The surface this nanobody covers is a mostly helical patch of a DUF5615 family PIN-like protein from a Nitrospirota bacterium, where hydrophobic side chains lie among charged and polar ones.

The target's sequence is: MRFLVDENLPFSLTQLLREFNHDVFDVADSSLRGSPDERLWKLSARESRVIITKDLDFPFPHISPYPPGLILIRVPDFFTGEQITRLFSKALKTMNLEDLKGQIIVVSPGQIRFRPLQSK

The binder starts as: QVKLEESGGGSVQAGGSLRLSCAASGHTIINNVVGWFRQVPGKEREGVARILVKYELTWYADSVRDRFTISQDNAKNTVYLQMNSLKLEDTAIYYCTLRKFPLGRGEPRISVWGQGTQVTVSS

The predicted pose of the binder on its target:
Amino acid sequence: MRFLVDENLPFSLTQLLREFNHDVFDVADSSLRGSPDERLWKLSARESRVIITKDLDFPFPHISPYPPGLILIRVPDFFTGEQITRLFSKALKTMNLEDLKGQIIVVSPGQIRFRPLQSK
Amino acid sequence: QVKLEESGGGSVQAGGSLRLSCAASGHTIINNVVGWFRQVPGKEREGVARILVKYELTWYADSVRDRFTISQDNAKNTVYLQMNSLKLEDTAIYYCTLRKFPLGRGEPRISVWGQGTQVTVSS
């Protein structure tokens, strides 16, 4: 699958995805570091990348076309990068990646929730 | 100084099973990706299975999924490949690999390879 990993996420999360042969655009390792979230939304839609982010400003339902999917990491501010990557690794064990398409996935400690990216 | 010792190879009839072992010495496996590649003479090596040891996350090539299982024993610093329902096309030299899983940018990507163990599947 193709992903875009927002700059506030740990590098180990990007590397974890690459170990599974995913195509990952790592914002922190690119010229788009510091870009507004709307620019990342548009890029992800254009390049068919599932967005992974902690940012509360996502999604942008008024901006079409949409990315193929969105993963929202919801953790307390004190979570370290290692704790975030470990949480994400547990989520990957419990989900089928094909189920990401058209969905918003909220990953939090002890819980994974799915809802449609396009509601109505 | 990291050494990998593979064992468990051999000959088996199609449909049979083998279990490969990869014992690491000189370095703990916990912060590493440990896995298996295989090579048929005259062809390029292909990835078979790997495990991100710290996260207990596994990856399998499509050709072996549901037949092969990779596992770890951290106390023995060892990774195993259980190979079930073996087919003629599984005949190859199997190499254990170990490489550091980078937690930060700029960490070196160093890979260590075992000497290989022959697996032969006959009809």

Nothing here is measured in a lab: structures and outcomes alike are computed. Numbering runs sequentially along each chain, without an antibody scheme. Each mutant is built on the best design so far, called the reference, and compared with it.

At the start, the binder's CDR2 loop lies across two helical stretches of the target, around L16 to F20 and E82 to K93. Its CDR3 loop runs along target F11 to E19 and reaches D26 and D29.

Would ordering S111→L, at a CDR3 serine with no lasting target contact, give me a better binder than I have now? No, the prediction is an equivalent binder. Leucine finds no steady partner either, which probably explains why the extra hydrophobic bulk makes no difference. S111 stays.

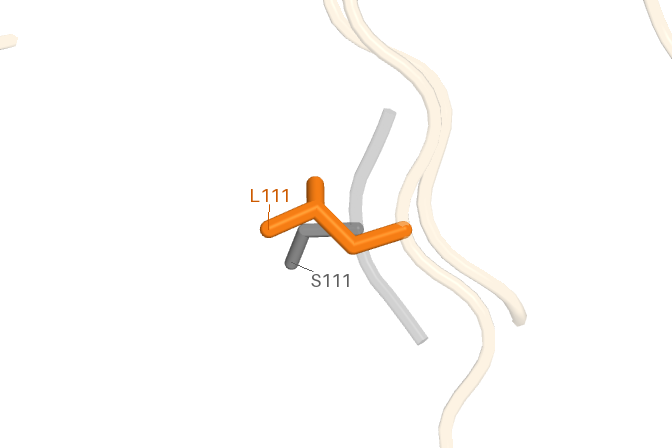
S111→L is shown with the old side chain gray and the new one orange; target residues, blue in close-ups, are too distant to draw here. Only one of the repeated predictions is pictured each time, with dashes for its possible hydrogen bonds; the text counts only contacts that most of the models share.

Would V33→I + R99→V + R105→F make the binder better? V33 in CDR1 rests against target E19, and R99 in CDR3 forms a salt bridge with it. R105, also in CDR3, lies against target F11 and pairs with D26 and D29. Probably not; the mutant looks far worse and has no reliable predicted placement. Removing positive charges opposite acidic residues is a plausible cause, though no single substitution can be blamed.

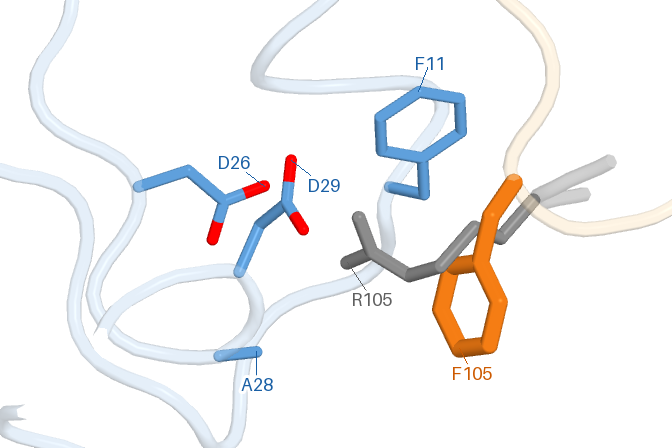
R105→F is overlaid on the reference's pose, beside target F11, D26, A28 and D29.

Is it correct to say that G104→Y, at a CDR3 glycine that only grazes target F11, outperforms the reference? Correct; it is predicted to bind better and becomes the new reference. Tyrosine also just grazes F11, and binder L52 loses its contact with target E19, so the contacts do not explain the gain. Replacing a flexible glycine may steady the loop.

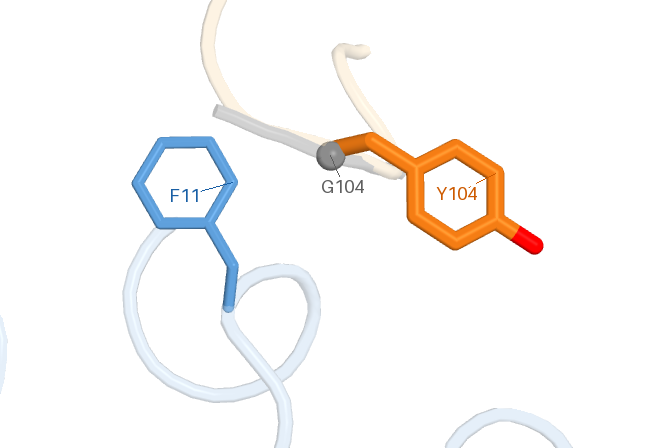
G104→Y is shown beside target F11.

Does L52→I + Y55→F + T58→P, all in CDR2, hurt binding? L52 touches target L16, and T58 skims target F20. Y55 lies against target L16, E82, T85, R86 and S89, hydrogen bonding to E82 and, through its backbone, to K93. No, it is predicted to help, and all three are carried forward. I52 reaches target E19 as well as L16. F55 gives up L16 and E82 but keeps the other contacts, P58 still skims F20, and binder E56 gains a backbone hydrogen bond to target K93. A snugger or stiffer loop might be responsible, but the credit cannot be divided.

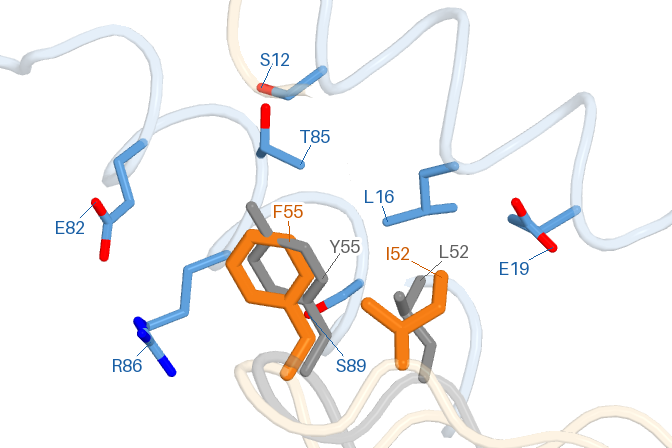
Y55→F and L52→I are shown among target L16, E19, E82, T85, R86 and S89.

Would ordering L57→A, which trims a CDR2 leucine touching target L16, F20 and K93, give me a better binder? No, an equivalent one is expected, so L57 stays. Alanine retains only F20, and binder F55 loses touch with target S89. The leucine's full reach appears dispensable.

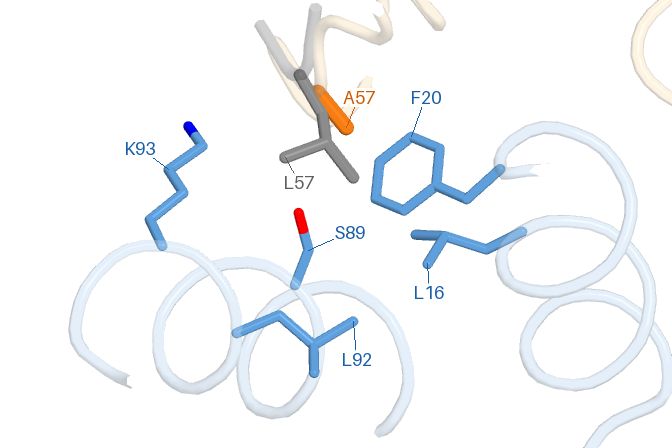
L57→A is shown with target L16, F20, S89, L92 and K93.

Would V33→L + R50→G + L103→N make the binder better? V33 touches target E19. R50 in CDR2 forms a salt bridge with that glutamate and hydrogen bonds to its backbone and to target N21, while L103 in CDR3 brushes target F11, S12 and E82. Probably not; predicted binding is far worse, with no trustworthy bound arrangement. Losing the arginine's polar network is a reasonable suspicion, which this combination alone cannot confirm.

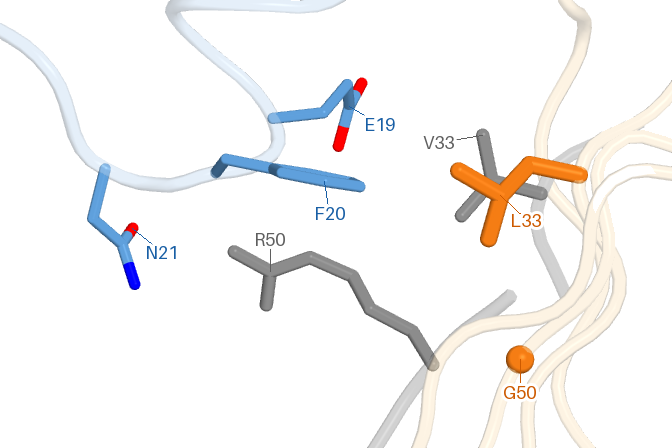
R50→G and V33→L are shown near target E19, F20 and N21.

Is it correct to say that I52→V + L57→I + F101→L outperforms the reference? I52 contacts target L16 and E19, L57 meets target L16, F20 and K93, and F101 in CDR3 covers target S12, Q15, L16 and E19. Incorrect; it is predicted to underperform by a wide margin, and its position on the target becomes uncertain. Each swap looks conservative, but all reshape side chains around target L16, where fit may matter more than hydrophobicity alone.

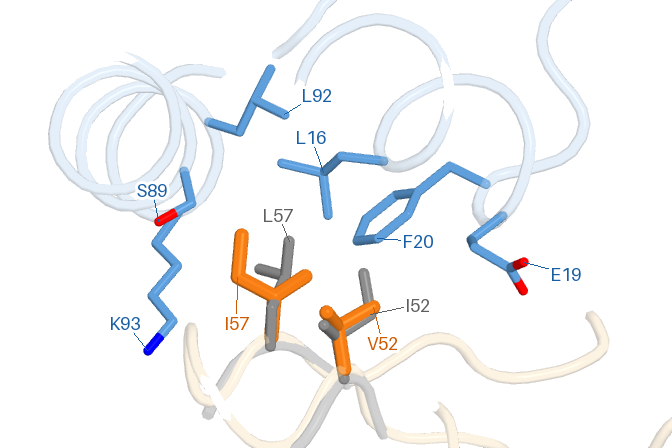
L57→I and I52→V are shown with target L16, E19, F20 and K93.

Does F55→H + R105→T hurt binding? F55 rests on target T85, R86 and S89 with a backbone hydrogen bond to K93, and R105 engages target F11, D26 and D29. Yes, it hurts predicted binding badly. Histidine keeps the old contacts and adds a hydrogen bond to S89, and binder R109 gains one to target Q15. Threonine only touches D29, losing F11 and the salt bridges. The new bonds apparently fail to offset a more polar ring, the shorter CDR3 side chain, or both.

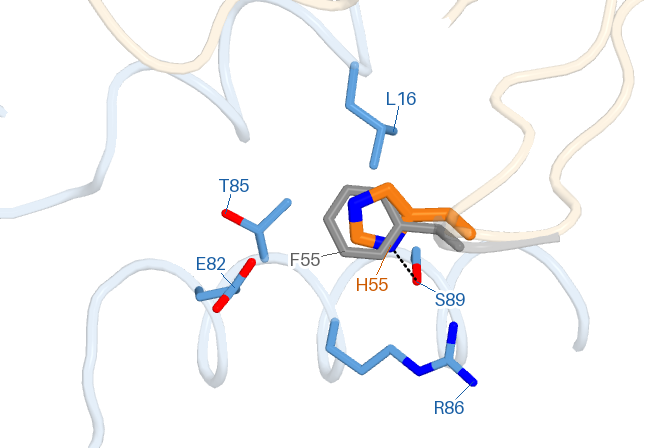
F55→H is shown among target L16, E82, T85, R86 and S89.

Would ordering I52→K + F55→T + P58→W give me a better binder? I52 sits against target L16 and E19, F55 lies along the target helix from T85 to K93, and P58 is at the fringe of target F20. No, a far worse binder is predicted, without a dependable docking position. A charge beside L16, a lost aromatic ring and a bulky replacement for proline could each disturb CDR2.

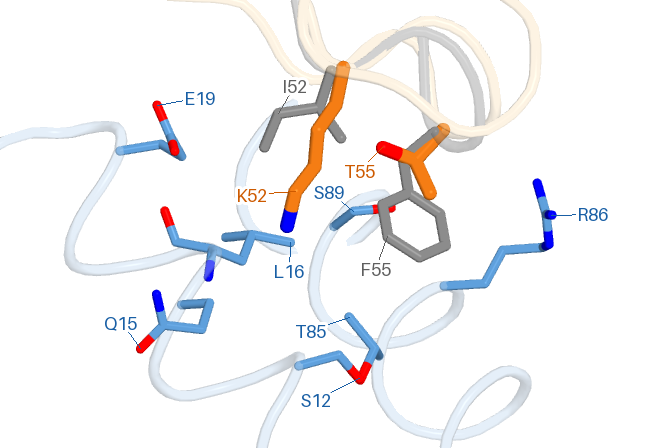
F55→T and I52→K are overlaid on the reference's pose, near target L16, E19, T85, R86 and S89.

Would L103→F, at a CDR3 leucine that just brushes target F11, S12 and E82, make the binder better? Probably not; predicted binding looks unchanged, and the leucine is kept. The ring makes only glancing contact with F11 and S12, so it seems to bury little extra surface.

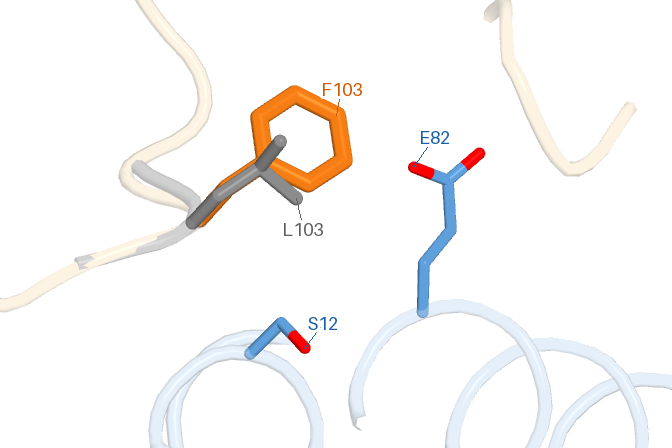
L103→F is shown with target S12 and E82.

Is it correct to say that F101→I, replacing the ring spread over target S12, Q15, L16 and E19, outperforms the reference? Incorrect; its computed binding falls far short. Isoleucine holds only Q15, and binder P102 loses its own contact with that residue, although binder W59 picks up target N21. A branched aliphatic side chain probably cannot cover the helix as a broad, flat ring does.

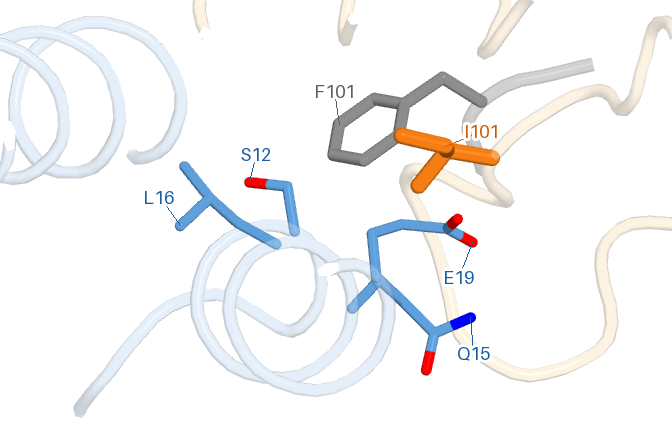
F101→I is shown against target S12, Q15, L16 and E19.

Does F101→H, which puts a different ring over those same target residues, hurt binding? Yes, the predicted loss is large. Histidine touches target Q15 and L16 and hydrogen bonds to the backbone of S12, but no longer lies against E19. Aromatic shape alone seems insufficient, with this spot favoring phenylalanine's larger, nonpolar face.

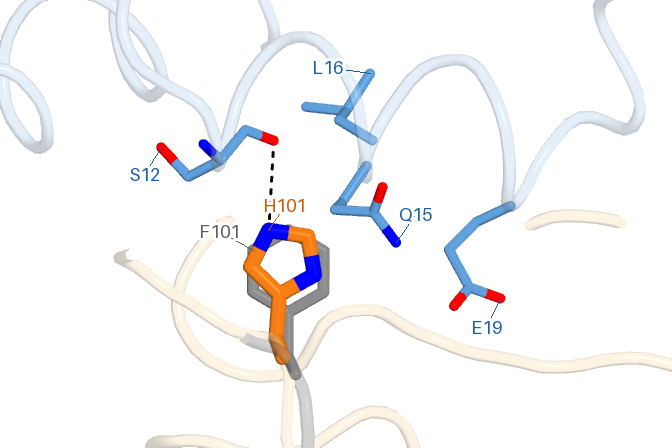
F101→H is shown against target S12, Q15, L16 and E19.

Would ordering I52→S, at the CDR2 isoleucine contacting target L16 and E19, give me a better binder? No, a worse one is expected. Serine scarcely reaches either residue, and binder F55 loses both its contact with target S89 and its backbone hydrogen bond to K93. Hydrophobic bulk here may both cover L16 and support the neighboring stretch of loop.

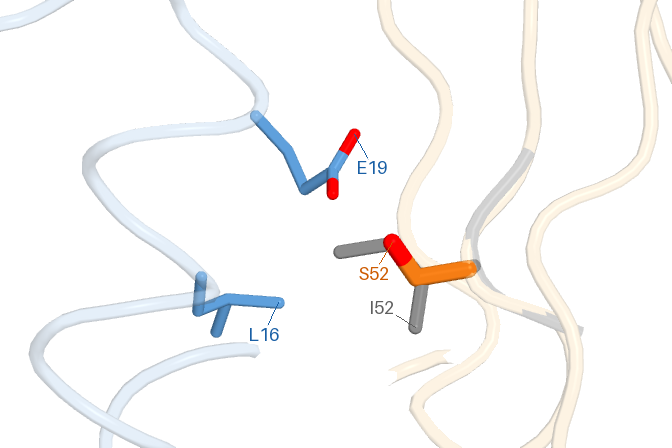
I52→S is shown beside target L16 and E19.

Would R50→G on its own, removing the arginine that bonds to target E19 and N21, make the binder better? Probably not; it looks far worse in the prediction. Glycine keeps no stable contact with the target. The likely cost is the lost salt bridge and hydrogen bonds, and this substitution could by itself account for the earlier decline of V33→L + R50→G + L103→N.

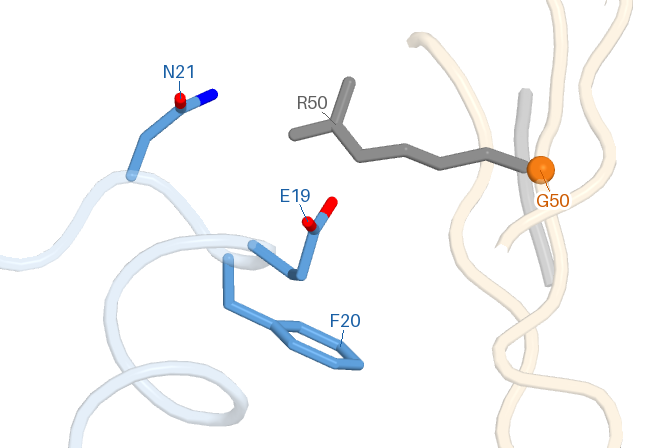
R50→G is shown near target E19, F20 and N21.

Is it correct to say that R105→N, at the arginine touching target F11 and pairing with D26 and D29, outperforms the reference? Incorrect; predicted performance is on par, and R105 stays. Asparagine still meets F11 and hydrogen bonds to D29, so the salt bridges appear replaceable. Lost charge at this position is therefore unlikely to be the whole explanation for the mutants containing R105→F or R105→T.

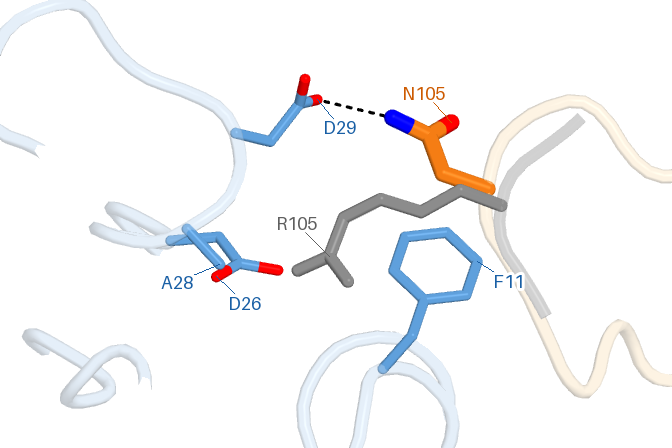
R105→N is shown with target F11, D26, A28 and D29.

Does L57→I, at the leucine lying against target L16, F20 and K93, hurt binding? Yes, modelled binding is worse. Isoleucine keeps those contacts and adds target S89, but binder F55 loses S89 and its backbone hydrogen bond to K93. Since alanine is tolerated here and spares that bond, the trouble may be that branching next to the backbone shifts the loop.

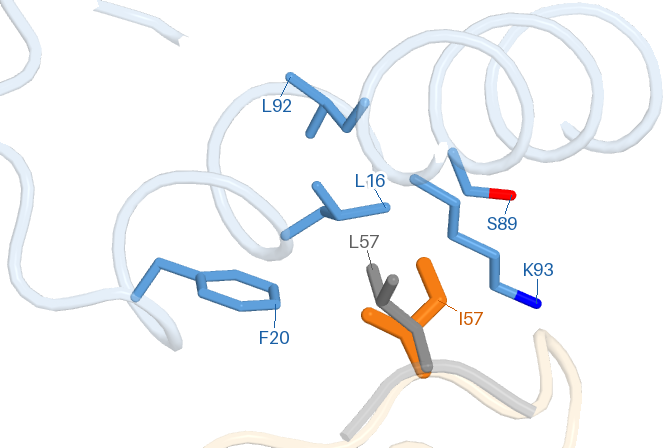
L57→I is shown with target L16, F20, S89, L92 and K93.

Would ordering K54→G + F55→Y + F101→L give me a better binder? K54 in CDR2 has a salt bridge to target E82 and a backbone hydrogen bond to R86. F55 engages target T85, R86, S89 and K93, and F101 covers target S12, Q15, L16 and E19. No, the prediction is a far worse binder. Glycine merely grazes R86, tyrosine gains L16 but loses the K93 bond, and leucine keeps only Q15. A new hydrogen bond from binder N31 to target R86 and a salt bridge from binder E56 to target K93 do not compensate. The single substitutions at F101 make that ring's loss a likely contributor.

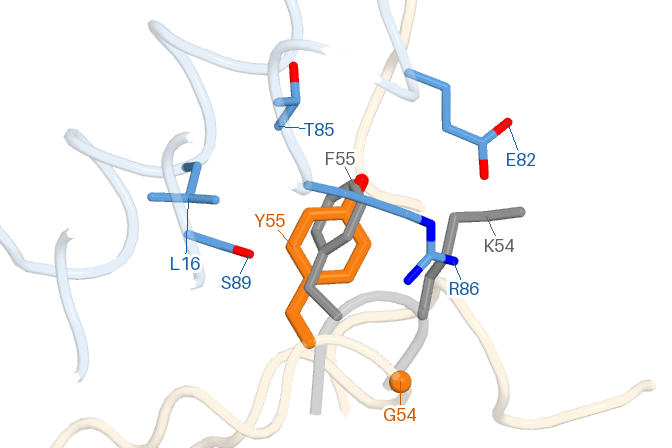
F55→Y and K54→G are shown among target L16, E82, T85, R86 and S89.

Would P102→K + R109→D, both in CDR3, make the binder better? P102 touches target F11 and Q15, while R109 has no persistent partner on the target. Probably, yes; predicted binding improves, and both are kept. Lysine touches only F11, aspartate makes no steady contact, and binder L103 now settles against target E82. The loop may have adjusted, but the contacts give no clear explanation, and neither substitution is tested alone.

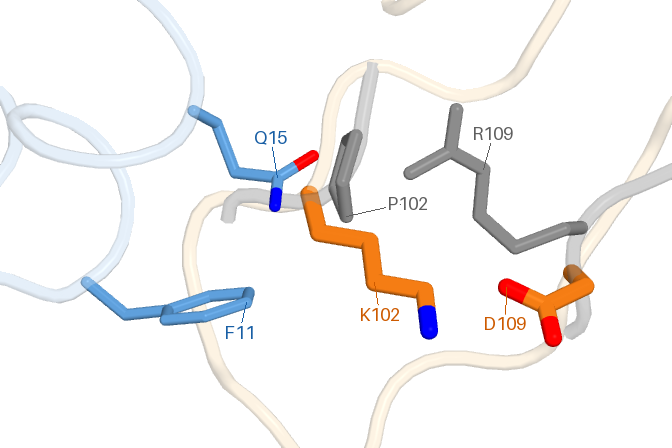
P102→K and R109→D are shown with target F11 and Q15.

The best design overall carries L52→I + Y55→F + T58→P + P102→K + G104→Y + R109→D. It is predicted to bind far better than the starting nanobody, with a confidently modelled interface.

Its sequence is: QVKLEESGGGSVQAGGSLRLSCAASGHTIINNVVGWFRQVPGKEREGVARIIVKFELPWYADSVRDRFTISQDNAKNTVYLQMNSLKLEDTAIYYCTLRKFKLYRGEPDISVWGQGTQVTVSS

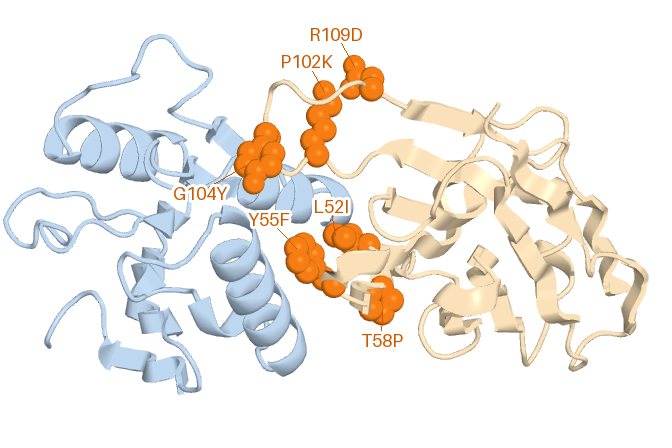
The whole final complex shows the target in pale blue and the binder in pale orange, with side chains changed from the start as orange spheres.

What does this target want from a binder? The predictions favor close hydrophobic packing around target L16, next to a positive partner for target E19. The clearest needs on the binder are phenylalanine at 101, arginine at 50 for target E19 and N21, and a hydrophobic side chain such as isoleucine at 52. Binder V33 and R99 also meet E19, while K54 and F55 supply a charge and a ring to the helix bearing target E82, though these positions are only changed in combinations.

The predictions allow more freedom at binder positions 103 and 111, and accept alanine at 57 or asparagine at 105. They favor tyrosine at 104 and the pairing of lysine at 102 with aspartate at 109, for reasons the contacts leave open. They weigh against stripping R50, putting a small polar residue at 52 or isoleucine at 57, and trading F101 for an aliphatic side chain or a polar ring, even when a new hydrogen bond comes with it.